# Mutating an antibody Fv against an Ada metal-binding domain protein

The target is a bacterial Ada DNA repair metal-binding domain-containing protein: MSKAWRLVGADGNSYDSDRPGALGGHRRSRIYGRLDCRAALQAIARGGYVKNRVFFLNQTDARAAGYRPCAVCLPQDYARWKMQQDQAAASR

The starting Fv, numbered sequentially along each chain (H: heavy, L: light; target residues take no prefix): VH: EVQLVQSGAEVKKPGSSVKVSCKASGYTFTYYTMHWVRQAPGQGLEWIGEIQVDYGKPKYNQKFKDRATLTVDKSTSTAYMELSSLRSEDTAVYYCARLFIIIQGRVENVWGQGTLVTVSS VL: DIQMTQSPSSVSASVGDRVTITCKASQSVLNLLAWYQQKPGKSPKLLIYKLTGLQSGVPSRFSDSGSGTDFTLTISSLQPEDFATYFCQQHYDVPLTFGGGTKVEIK

In silico complex, binder last:
């Protein structure tokens, strides 16, 4: 079977997959979110987002690649990520 | 392979409640929003609301916010729509749907088979 | 709320006819506009999502035009399997709203 989907792996590098991604991301902002996020779809419709759009198999890969969850469409994951960031900053 | 299978038809009396189930398979249930839409006989489609499965917080069409309750059971990959204080005008086919998943230029829409709810005295 | 005004409400047509259905949104929905076909007793079937184009497996006689507020679905040469009800739907903002539908019937 050909690998038809270009994803970003845990190391941040692109690879070809036989499975589609489950999450979408924006390469410059380093934010990932749901594929059905209306804010992301509006950005795509305006034509400015598409060339920076990447896809991940799961949240584990997105997080390892240095992306953070979208506060709008993944609010619980964002809250947990934010708490981790605040704790890390307090320890410096 | 992605499937949404709904509970069977129901006949209800005015003033009662109905709870329709929607069992999802073939995808990661918690990654997507579930929508609920109804269609009265011979009529158009009407959005009831949506629920982000992982977060569990619904958004409702204002028309239904006082009577509709959307919930999920993550352990069974099942979404629920409950409508209370039923009236005859609530007679409709109720659908669950996973809408507008866009992956690399393709869009996926998956609808349940629909659940007829008949409200009659 | 974004109102979707669809016309006509019904069309009586023959096989081979060109059928045009319009939807107007009360405000811009960009290209976040979908067209569905629905046959009696069945769930809606997505034909076109304006942002991505014609769905796989949908015949090329179905096409769309427009953007923003004014959208058109065209069936270039009506076939027997096309007698159905058609809806537009905006996916720009909640509540998601649908056009009132167009029933395409055999003349």
């Amino acid at each position: 079977m050909s690998k038809a989907w270009r994803l970003v792996g845990a190391d941040g590098n692109s690879y070809d997959s036989d499975r589609p991604g489950a999450l979408g991301g924006h390469r410059r902002s380093r934010i990932y979110g749901r594929l059905d996020c209306r804010a992301a779809l509006q950005a795509i419709a305006r034509g400015g987002y598409v060339k920076n759009r990447v896809f991940f198999l799961n949240q584990t890969d997105a997080r390892a690649a240095g992306y953070r969850p979208c506060a709008v469409c993944l609010p619980q994951d964002y809250a947990r990520w934010k708490m981790q960031q605040d704790q890390a900053a307090a320890s410096r | 392979e992605v499937q949404l299978v709904q509970s069977g038809a129901e006949v209800k009396k005015p003033g009662s409640s109905v709870k329709v189930s929607c069992k999802a398979s073939g995808y990661t249930f918690t990654y997507y929003t579930m929508h609920w839409v109804r269609q009265a006989p011979g009529q158009g489609l009407e959005w009831i609301g949506e629920i982000q499965v992982d977060y569990g917080k619904p958004k409702y069409n204002q028309k239904f916010k006082d009577r509709a309750t959307l919930t999920v059971d993550k352990s069974t990959s099942t979404a629920y729509m409950e409508l209370s204080s039923l009236r005859s005008e609530d007679t409709a086919v109720y659908y669950c749907a996973r809408l507008f998943i866009i992956i690399q230029g393709r869009v996926e829409n998956v609808w349940g088979q629909g659940t007829l709810v008949t409200v009659s005295s | 709320d974004i109102q979707m005004t669809q016309s006509p409400s019904s069309v009586s047509a023959s096989v081979g006819d060109r059928v045009t259905i319009t939807c107007k949104a009360s405000q811009s929905v960009l290209n976040l506009l979908a067209w569905y076909q629905q046959k009696p007793g069945k769930s809606p079937k997505l034909l076109i999502y304006k942002l991505t184009g014609l769905q796989s497996g949908v015949p090329s006689r179905f096409s769309d035009s427009g953007s923003g507020t004014d959208f058109t679905l065209t069936i270039s040469s009506l076939q027997p399997e096309d007698f159905a009800t058609y809806f537009c739907q905006q996916h720009y903002d909640v509540p998601l709203t649908f056009g009132g539908g167009t029933k395409v019937e055999i003349k």

All structures and binding outcomes here are computed predictions, and none has been tested by experiment.

## Light-chain loops at the Arg38–Arg46 helix

Design 1 makes L:L30I in CDR-L1, where the leucine lies against Gln42, Ala45 and Arg46. Computed binding is essentially unchanged, and the starting Fv remains the baseline. Isoleucine keeps Ala45 and Arg46 but gives up Gln42, which suggests that this contact is dispensable.

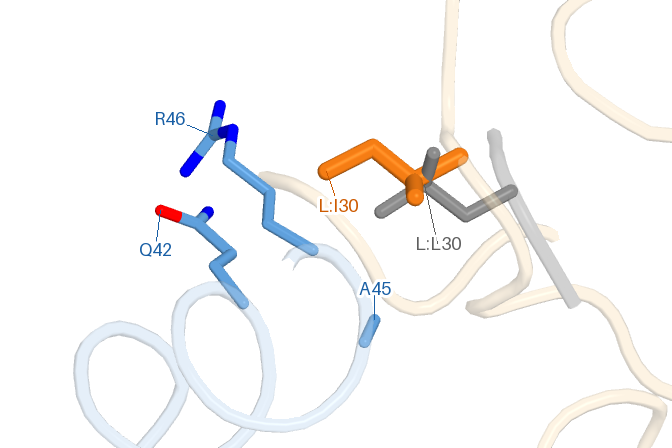
L:L30I beside Gln42, Ala45 and Arg46, with the old side chain gray, the new one orange and target residues blue. The close-ups each come from a single predicted structure, whose polar contacts are dashed; the discussion ignores those that don't recur across predictions.

Design 2 makes L:H91N in CDR-L3, where the histidine only grazes Arg38 and Leu41. It comes out ahead in the prediction and becomes the baseline. The asparagine settles against Arg38, so a smaller, neutral polar group may fit beside the arginine more easily than the ring does.

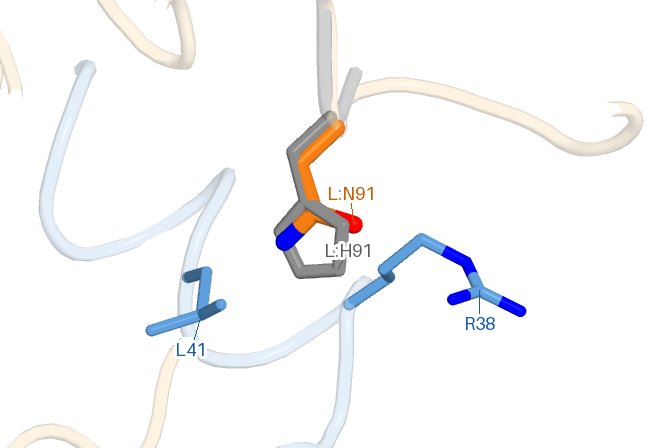
L:H91N with target residues Arg38 and Leu41.

## CDR-H1 along the Arg34–Asp36 loop

Design 3, H:T33K, replaces a threonine whose backbone hydrogen-bonds to Asp36. The mutation is predicted to be tolerated, without a gain, and is not kept. Lysine preserves the bond and adds contact with Asp36, but it also brings a positive charge near Arg38. Attraction and repulsion plausibly cancel.

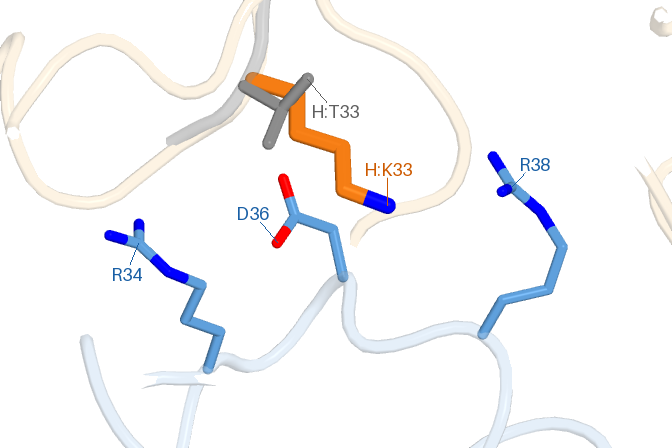
H:T33K with the target's Arg34, Asp36 and Arg38.

Design 4, H:Y31Q, removes a ring that rests on Ala22. Predicted binding holds level, so the tyrosine stays. Glutamine loses that contact while its backbone bonds to Arg34, and a main-chain hydrogen bond appears between H:Ile102 and Leu35. These bonds may offset the lost ring, though neither uses the glutamine side chain.

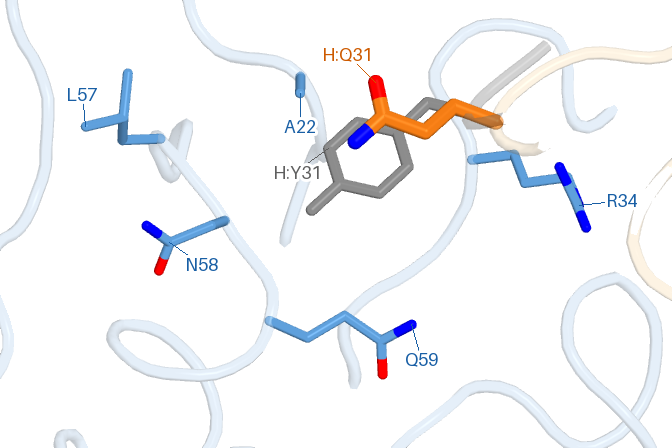
H:Y31Q among target residues Ala22, Arg34 and Gln59.

## The nonpolar surface from Trp5 to Ala45

Design 5 combines H:I103L + L:L51I. In CDR-H3, H:Ile103 contacts Trp5, Pro20 and Leu35; in CDR-L2, L:Leu51 meets Ile44 and Ala45. The pair draws level in the prediction and is not carried forward. Both new side chains only skim the target, and L:Leu30 loses Ala45. New hydrogen bonds, from H:Gln52 to the Cys73 backbone and between the H:Ile102 and Leu35 main chains, may compensate for the looser fit.

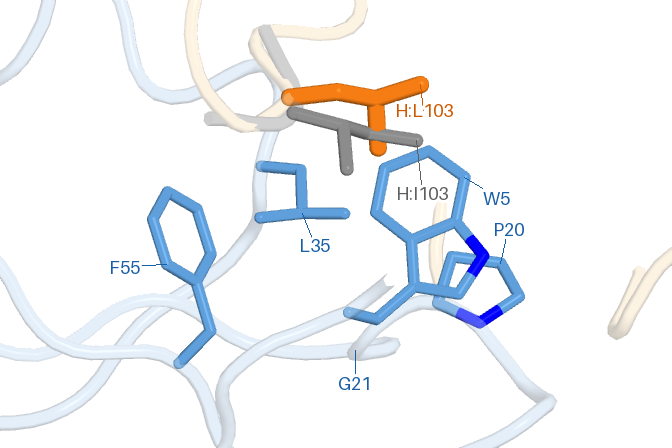
H:I103L with target residues Trp5, Pro20, Leu35 and Phe55.

Design 6 is H:E50Y + H:Q104I. The CDR-H2 glutamate forms a salt bridge with Arg38, while the CDR-H3 glutamine lies against Trp5 and Phe55 and hydrogen-bonds to the Arg6 backbone. Computed binding goes down, and both mutations are dropped. Tyrosine hardly engages Arg38, and isoleucine retains only Phe55. H:Ile102 gains its main-chain bond to Leu35 and H:Lys59 no longer sits near the like-charged Arg38, but these are not enough. The lost salt bridge is a likely cause, though it cannot be separated from the loss of the glutamine's contacts.

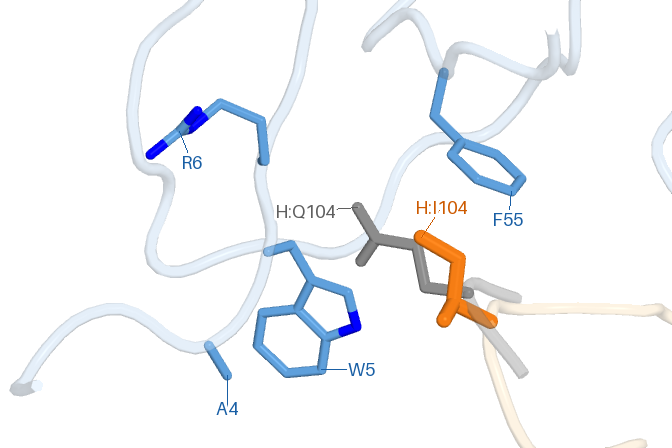
H:Q104I beside the target's Trp5, Arg6 and Phe55.

Design 7 makes L:L32F at a CDR-L1 leucine nestled against Leu41, Gln42 and Ala45. The result is a predicted loss, so the leucine stays. Phenylalanine reaches the same residues, but L:Leu30 loses Gln42 and L:Leu51 loses Ile44. The larger ring probably props its neighbors away from the helix.

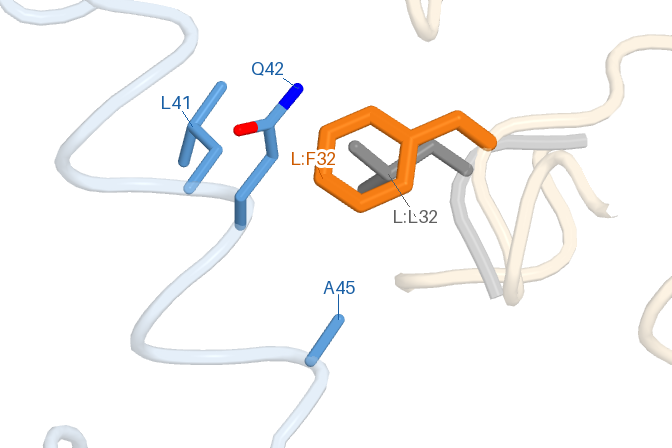
L:L32F with target residues Leu41, Gln42 and Ala45.

## Heavy-chain loops around Leu35 and Gln76

Design 8 pairs H:Y55P + H:I102F. The CDR-H2 tyrosine touches Gln76, and the CDR-H3 isoleucine touches Leu41. Predicted binding is neither stronger nor weaker, and the baseline stands. Proline still meets Gln76; phenylalanine keeps Leu41, adds Ile44 and bonds main chain to main chain with Leu35. The H:Asp54 backbone also bonds to Arg34. The contacts do not explain why these additions bring no gain.

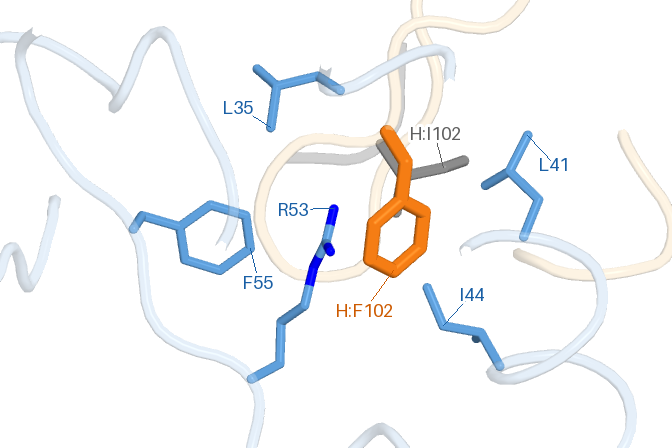
H:I102F with the target's Leu35, Leu41 and Ile44.

Design 9, H:Y32H, changes a CDR-H1 ring that leans on Leu35. Computed binding barely moves, and the mutation is not kept. Histidine also leans on Leu35, so either ring seems to serve. Elsewhere, H:Tyr55 gains hydrogen bonds to the Leu74 and Gln76 backbones and contact with Asp77, with no evident net benefit.

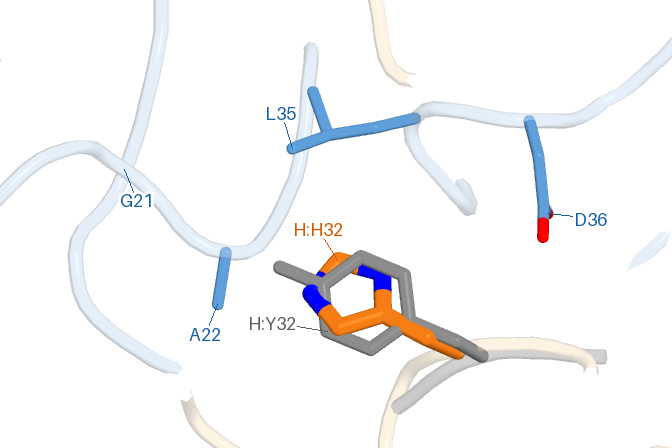
H:Y32H near target residues Ala22, Leu35 and Asp36.

## The light-chain edge of the helix

Design 10 makes L:L30I again, now with L:Asn91 present. The leucine still contacts Gln42, Ala45 and Arg46. The swap is predicted to be tolerated and leaves the baseline as it is. As before, isoleucine holds only Ala45 and Arg46, which appears sufficient.

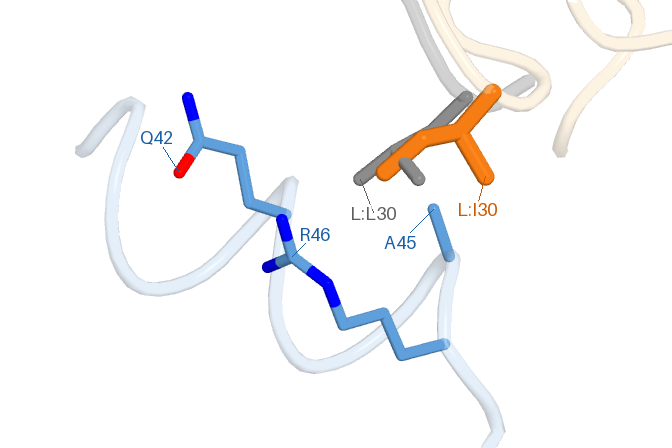
L:L30I with the target's Gln42, Ala45 and Arg46.

Design 11, L:N91G, removes the side chain that rests against Arg38. There is no clear predicted gain or loss, and asparagine is retained. Glycine makes only faint contact with Arg38. Since it does about as well, the gain in design 2 may owe more to removing histidine than to any contact asparagine adds.

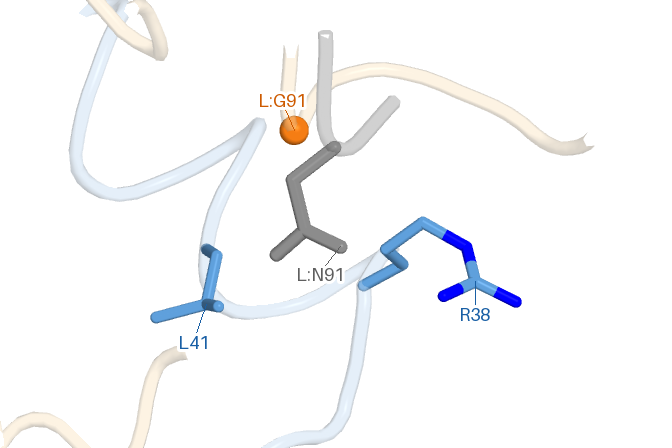
L:N91G beside target residues Arg38 and Leu41.

## CDR-H2 at the Cys73–Asp77 segment, and the helix face

Design 12 carries H:Q52N + H:D54L + H:I101V + L:L30I. In CDR-H2, H:Gln52 lies against Arg34 and H:Asp54 sits near the like-charged Asp77. H:Ile101 in CDR-H3 contacts Leu35 and Asp36, and L:Leu30 contacts Gln42, Ala45 and Arg46. Predicted binding is stronger, and all four mutations enter the baseline.

H:Asn52 now hydrogen-bonds to Arg34, while H:Leu54 only brushes the target. H:Val101 keeps Leu35, and L:Ile30 keeps Ala45 and Arg46. H:Tyr55 gains bonds to the Leu74 and Gln76 backbones, and H:Ile102 its main-chain bond to Leu35. Relief of the repulsion with Asp77 and the new Arg34 bond are plausible contributors, but neither is isolated. Only L:L30I has been tested alone, and it is neutral.

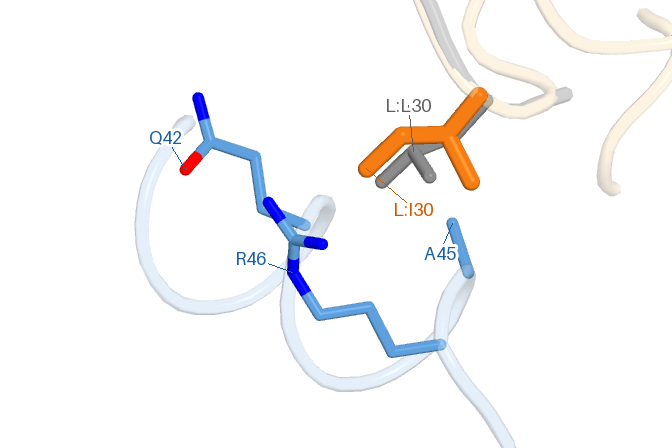
L:L30I in design 12, with target residues Gln42, Ala45 and Arg46.

Design 13 carries H:Y32L + H:L54F + L:L51W + L:Y92L. H:Tyr32 touches Leu35 and bonds through its backbone to Arg34, and H:Leu54 lies loosely near Arg34, Gln59, Leu74 and Asp77. L:Leu51 meets Ile44 and Ala45, while L:Tyr92 in CDR-L3 rests on Gln42 and bonds to it through its own backbone. The design comes out far behind in the prediction and is discarded.

The Fv is modelled in a different pose. H:Leu32 and H:Phe54 graze Asp18 and Asp16 respectively, L:Trp51 lands on Pro20, Ala22 and Leu35, and L:Leu92 meets Leu23 and the Gln59 backbone. Tryptophan may be too bulky for the original site on the helix, but any of the mutations could contribute.

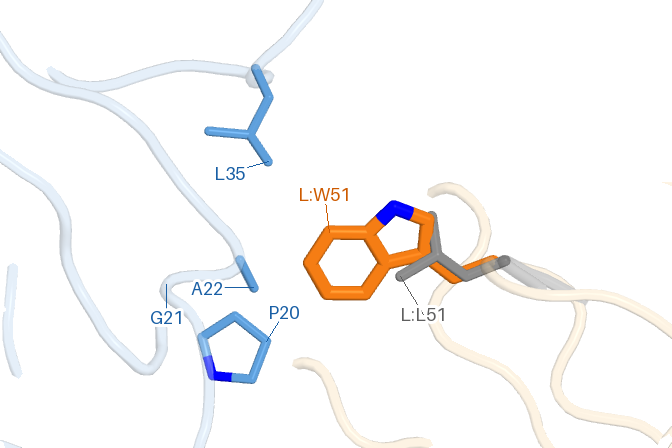
L:L51W with the target's Pro20, Ala22 and Leu35, the old binder superimposed on the new pose.

Design 14 is H:Y55K + L:L32I. In this baseline, H:Tyr55 lies along Leu74, Pro75 and Gln76 and hydrogen-bonds to the backbones of Leu74, Gln76 and Asp77, as well as the Asp77 side chain. L:Leu32 contacts Leu41, Gln42 and Ala45. Computed binding goes down sharply, and neither mutation is kept.

Isoleucine preserves the leucine's partners, but lysine loses the hydrogen bonds and scarcely reaches Pro75 and Gln76. H:Tyr31 also loses Leu23 and its bond to Gln59, and H:Tyr32 loses Leu35. Removing the tyrosine is the likelier cause, although it is not tested alone. Proline may be tolerated in design 8 because that earlier baseline lacks this network.

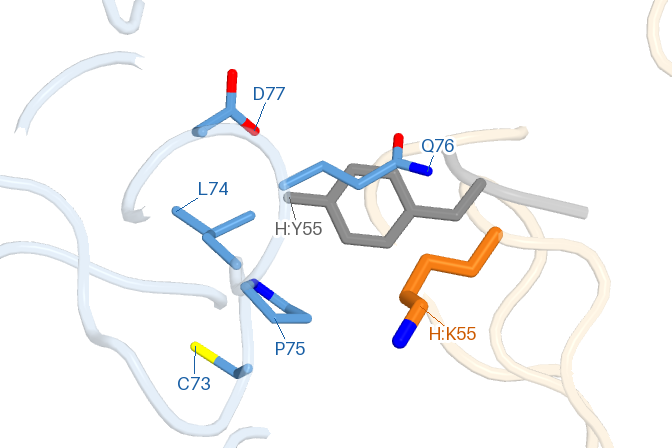
H:Y55K along the target segment from Cys73 to Asp77.

Design 15 combines H:K57T + H:I102L. The CDR-H2 lysine has no consistent target contact, while the isoleucine touches Leu41 and shares a main-chain bond with Leu35. The pair is predicted to be advantageous and joins the baseline. Leucine keeps both interactions and adds a bond from its backbone to Arg53; threonine just reaches Gln76. H:Tyr31 loses Leu23 and H:Tyr32 loses Leu35 here too, so those contacts look dispensable. Leucine, unbranched at its beta carbon, may let CDR-H3 sit better, though the threonine could share the credit.

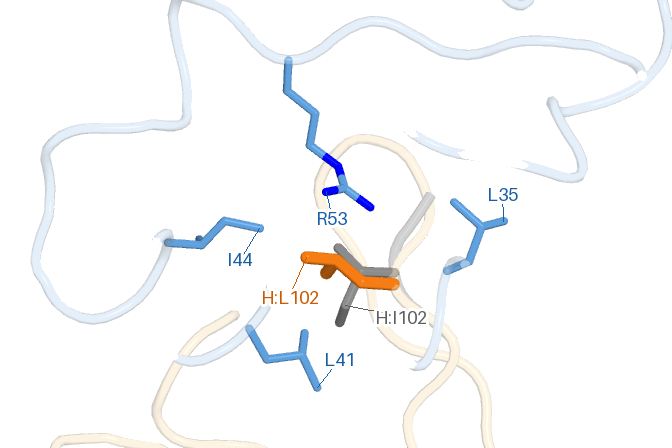
H:I102L with target residues Leu35, Leu41, Ile44 and Arg53.

## The interface as a whole

Design 15 is the best overall, with far stronger predicted binding than the start. It carries H:Q52N + H:D54L + H:K57T + H:I101V + H:I102L + L:L30I + L:H91N.

Its sequence: VH: EVQLVQSGAEVKKPGSSVKVSCKASGYTFTYYTMHWVRQAPGQGLEWIGEINVLYGTPKYNQKFKDRATLTVDKSTSTAYMELSSLRSEDTAVYYCARLFVLIQGRVENVWGQGTLVTVSS VL: DIQMTQSPSSVSASVGDRVTITCKASQSVINLLAWYQQKPGKSPKLLIYKLTGLQSGVPSRFSDSGSGTDFTLTISSLQPEDFATYFCQQNYDVPLTFGGGTKVEIK

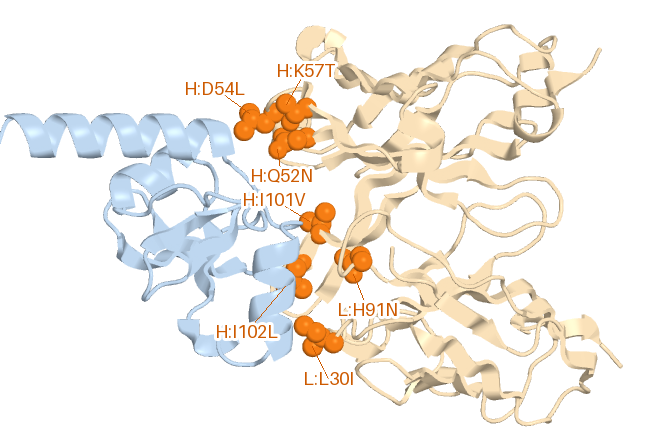
The final complex, with the target pale blue, the binder pale orange and side chains that differ from the start as orange spheres.

The predictions favor medium-sized aliphatic side chains on this target's nonpolar surface. L:Ile30, L:Leu32 and L:Leu51 cover the helix from Leu41 to Arg46, joined by L:Tyr92 at Gln42. H:Val101, H:Leu102 and H:Ile103 cover Leu35, Leu41, Trp5 and Pro20.

Around that core, they favor well-placed polar groups: H:Glu50 paired with Arg38, H:Asn52 bonded to Arg34 and Cys73, H:Gln104 against Trp5 and Phe55, and H:Tyr55 offering both a ring and hydrogen bonds to Leu74–Asp77. CDR-H1 holds Arg34 and Asp36 through its backbone, which may explain its tolerance of single mutations. A small residue suits the position of L:Asn91, and an uncharged one appears to suit that of H:Leu54.

The predictions argue against an aromatic ring in place of L:Leu32. Less certainly, because the evidence comes from combined mutations, they also argue against extra bulk at L:Leu51, a negative charge beside Asp77, and giving up either the Arg38 salt bridge or the H:Tyr55 network.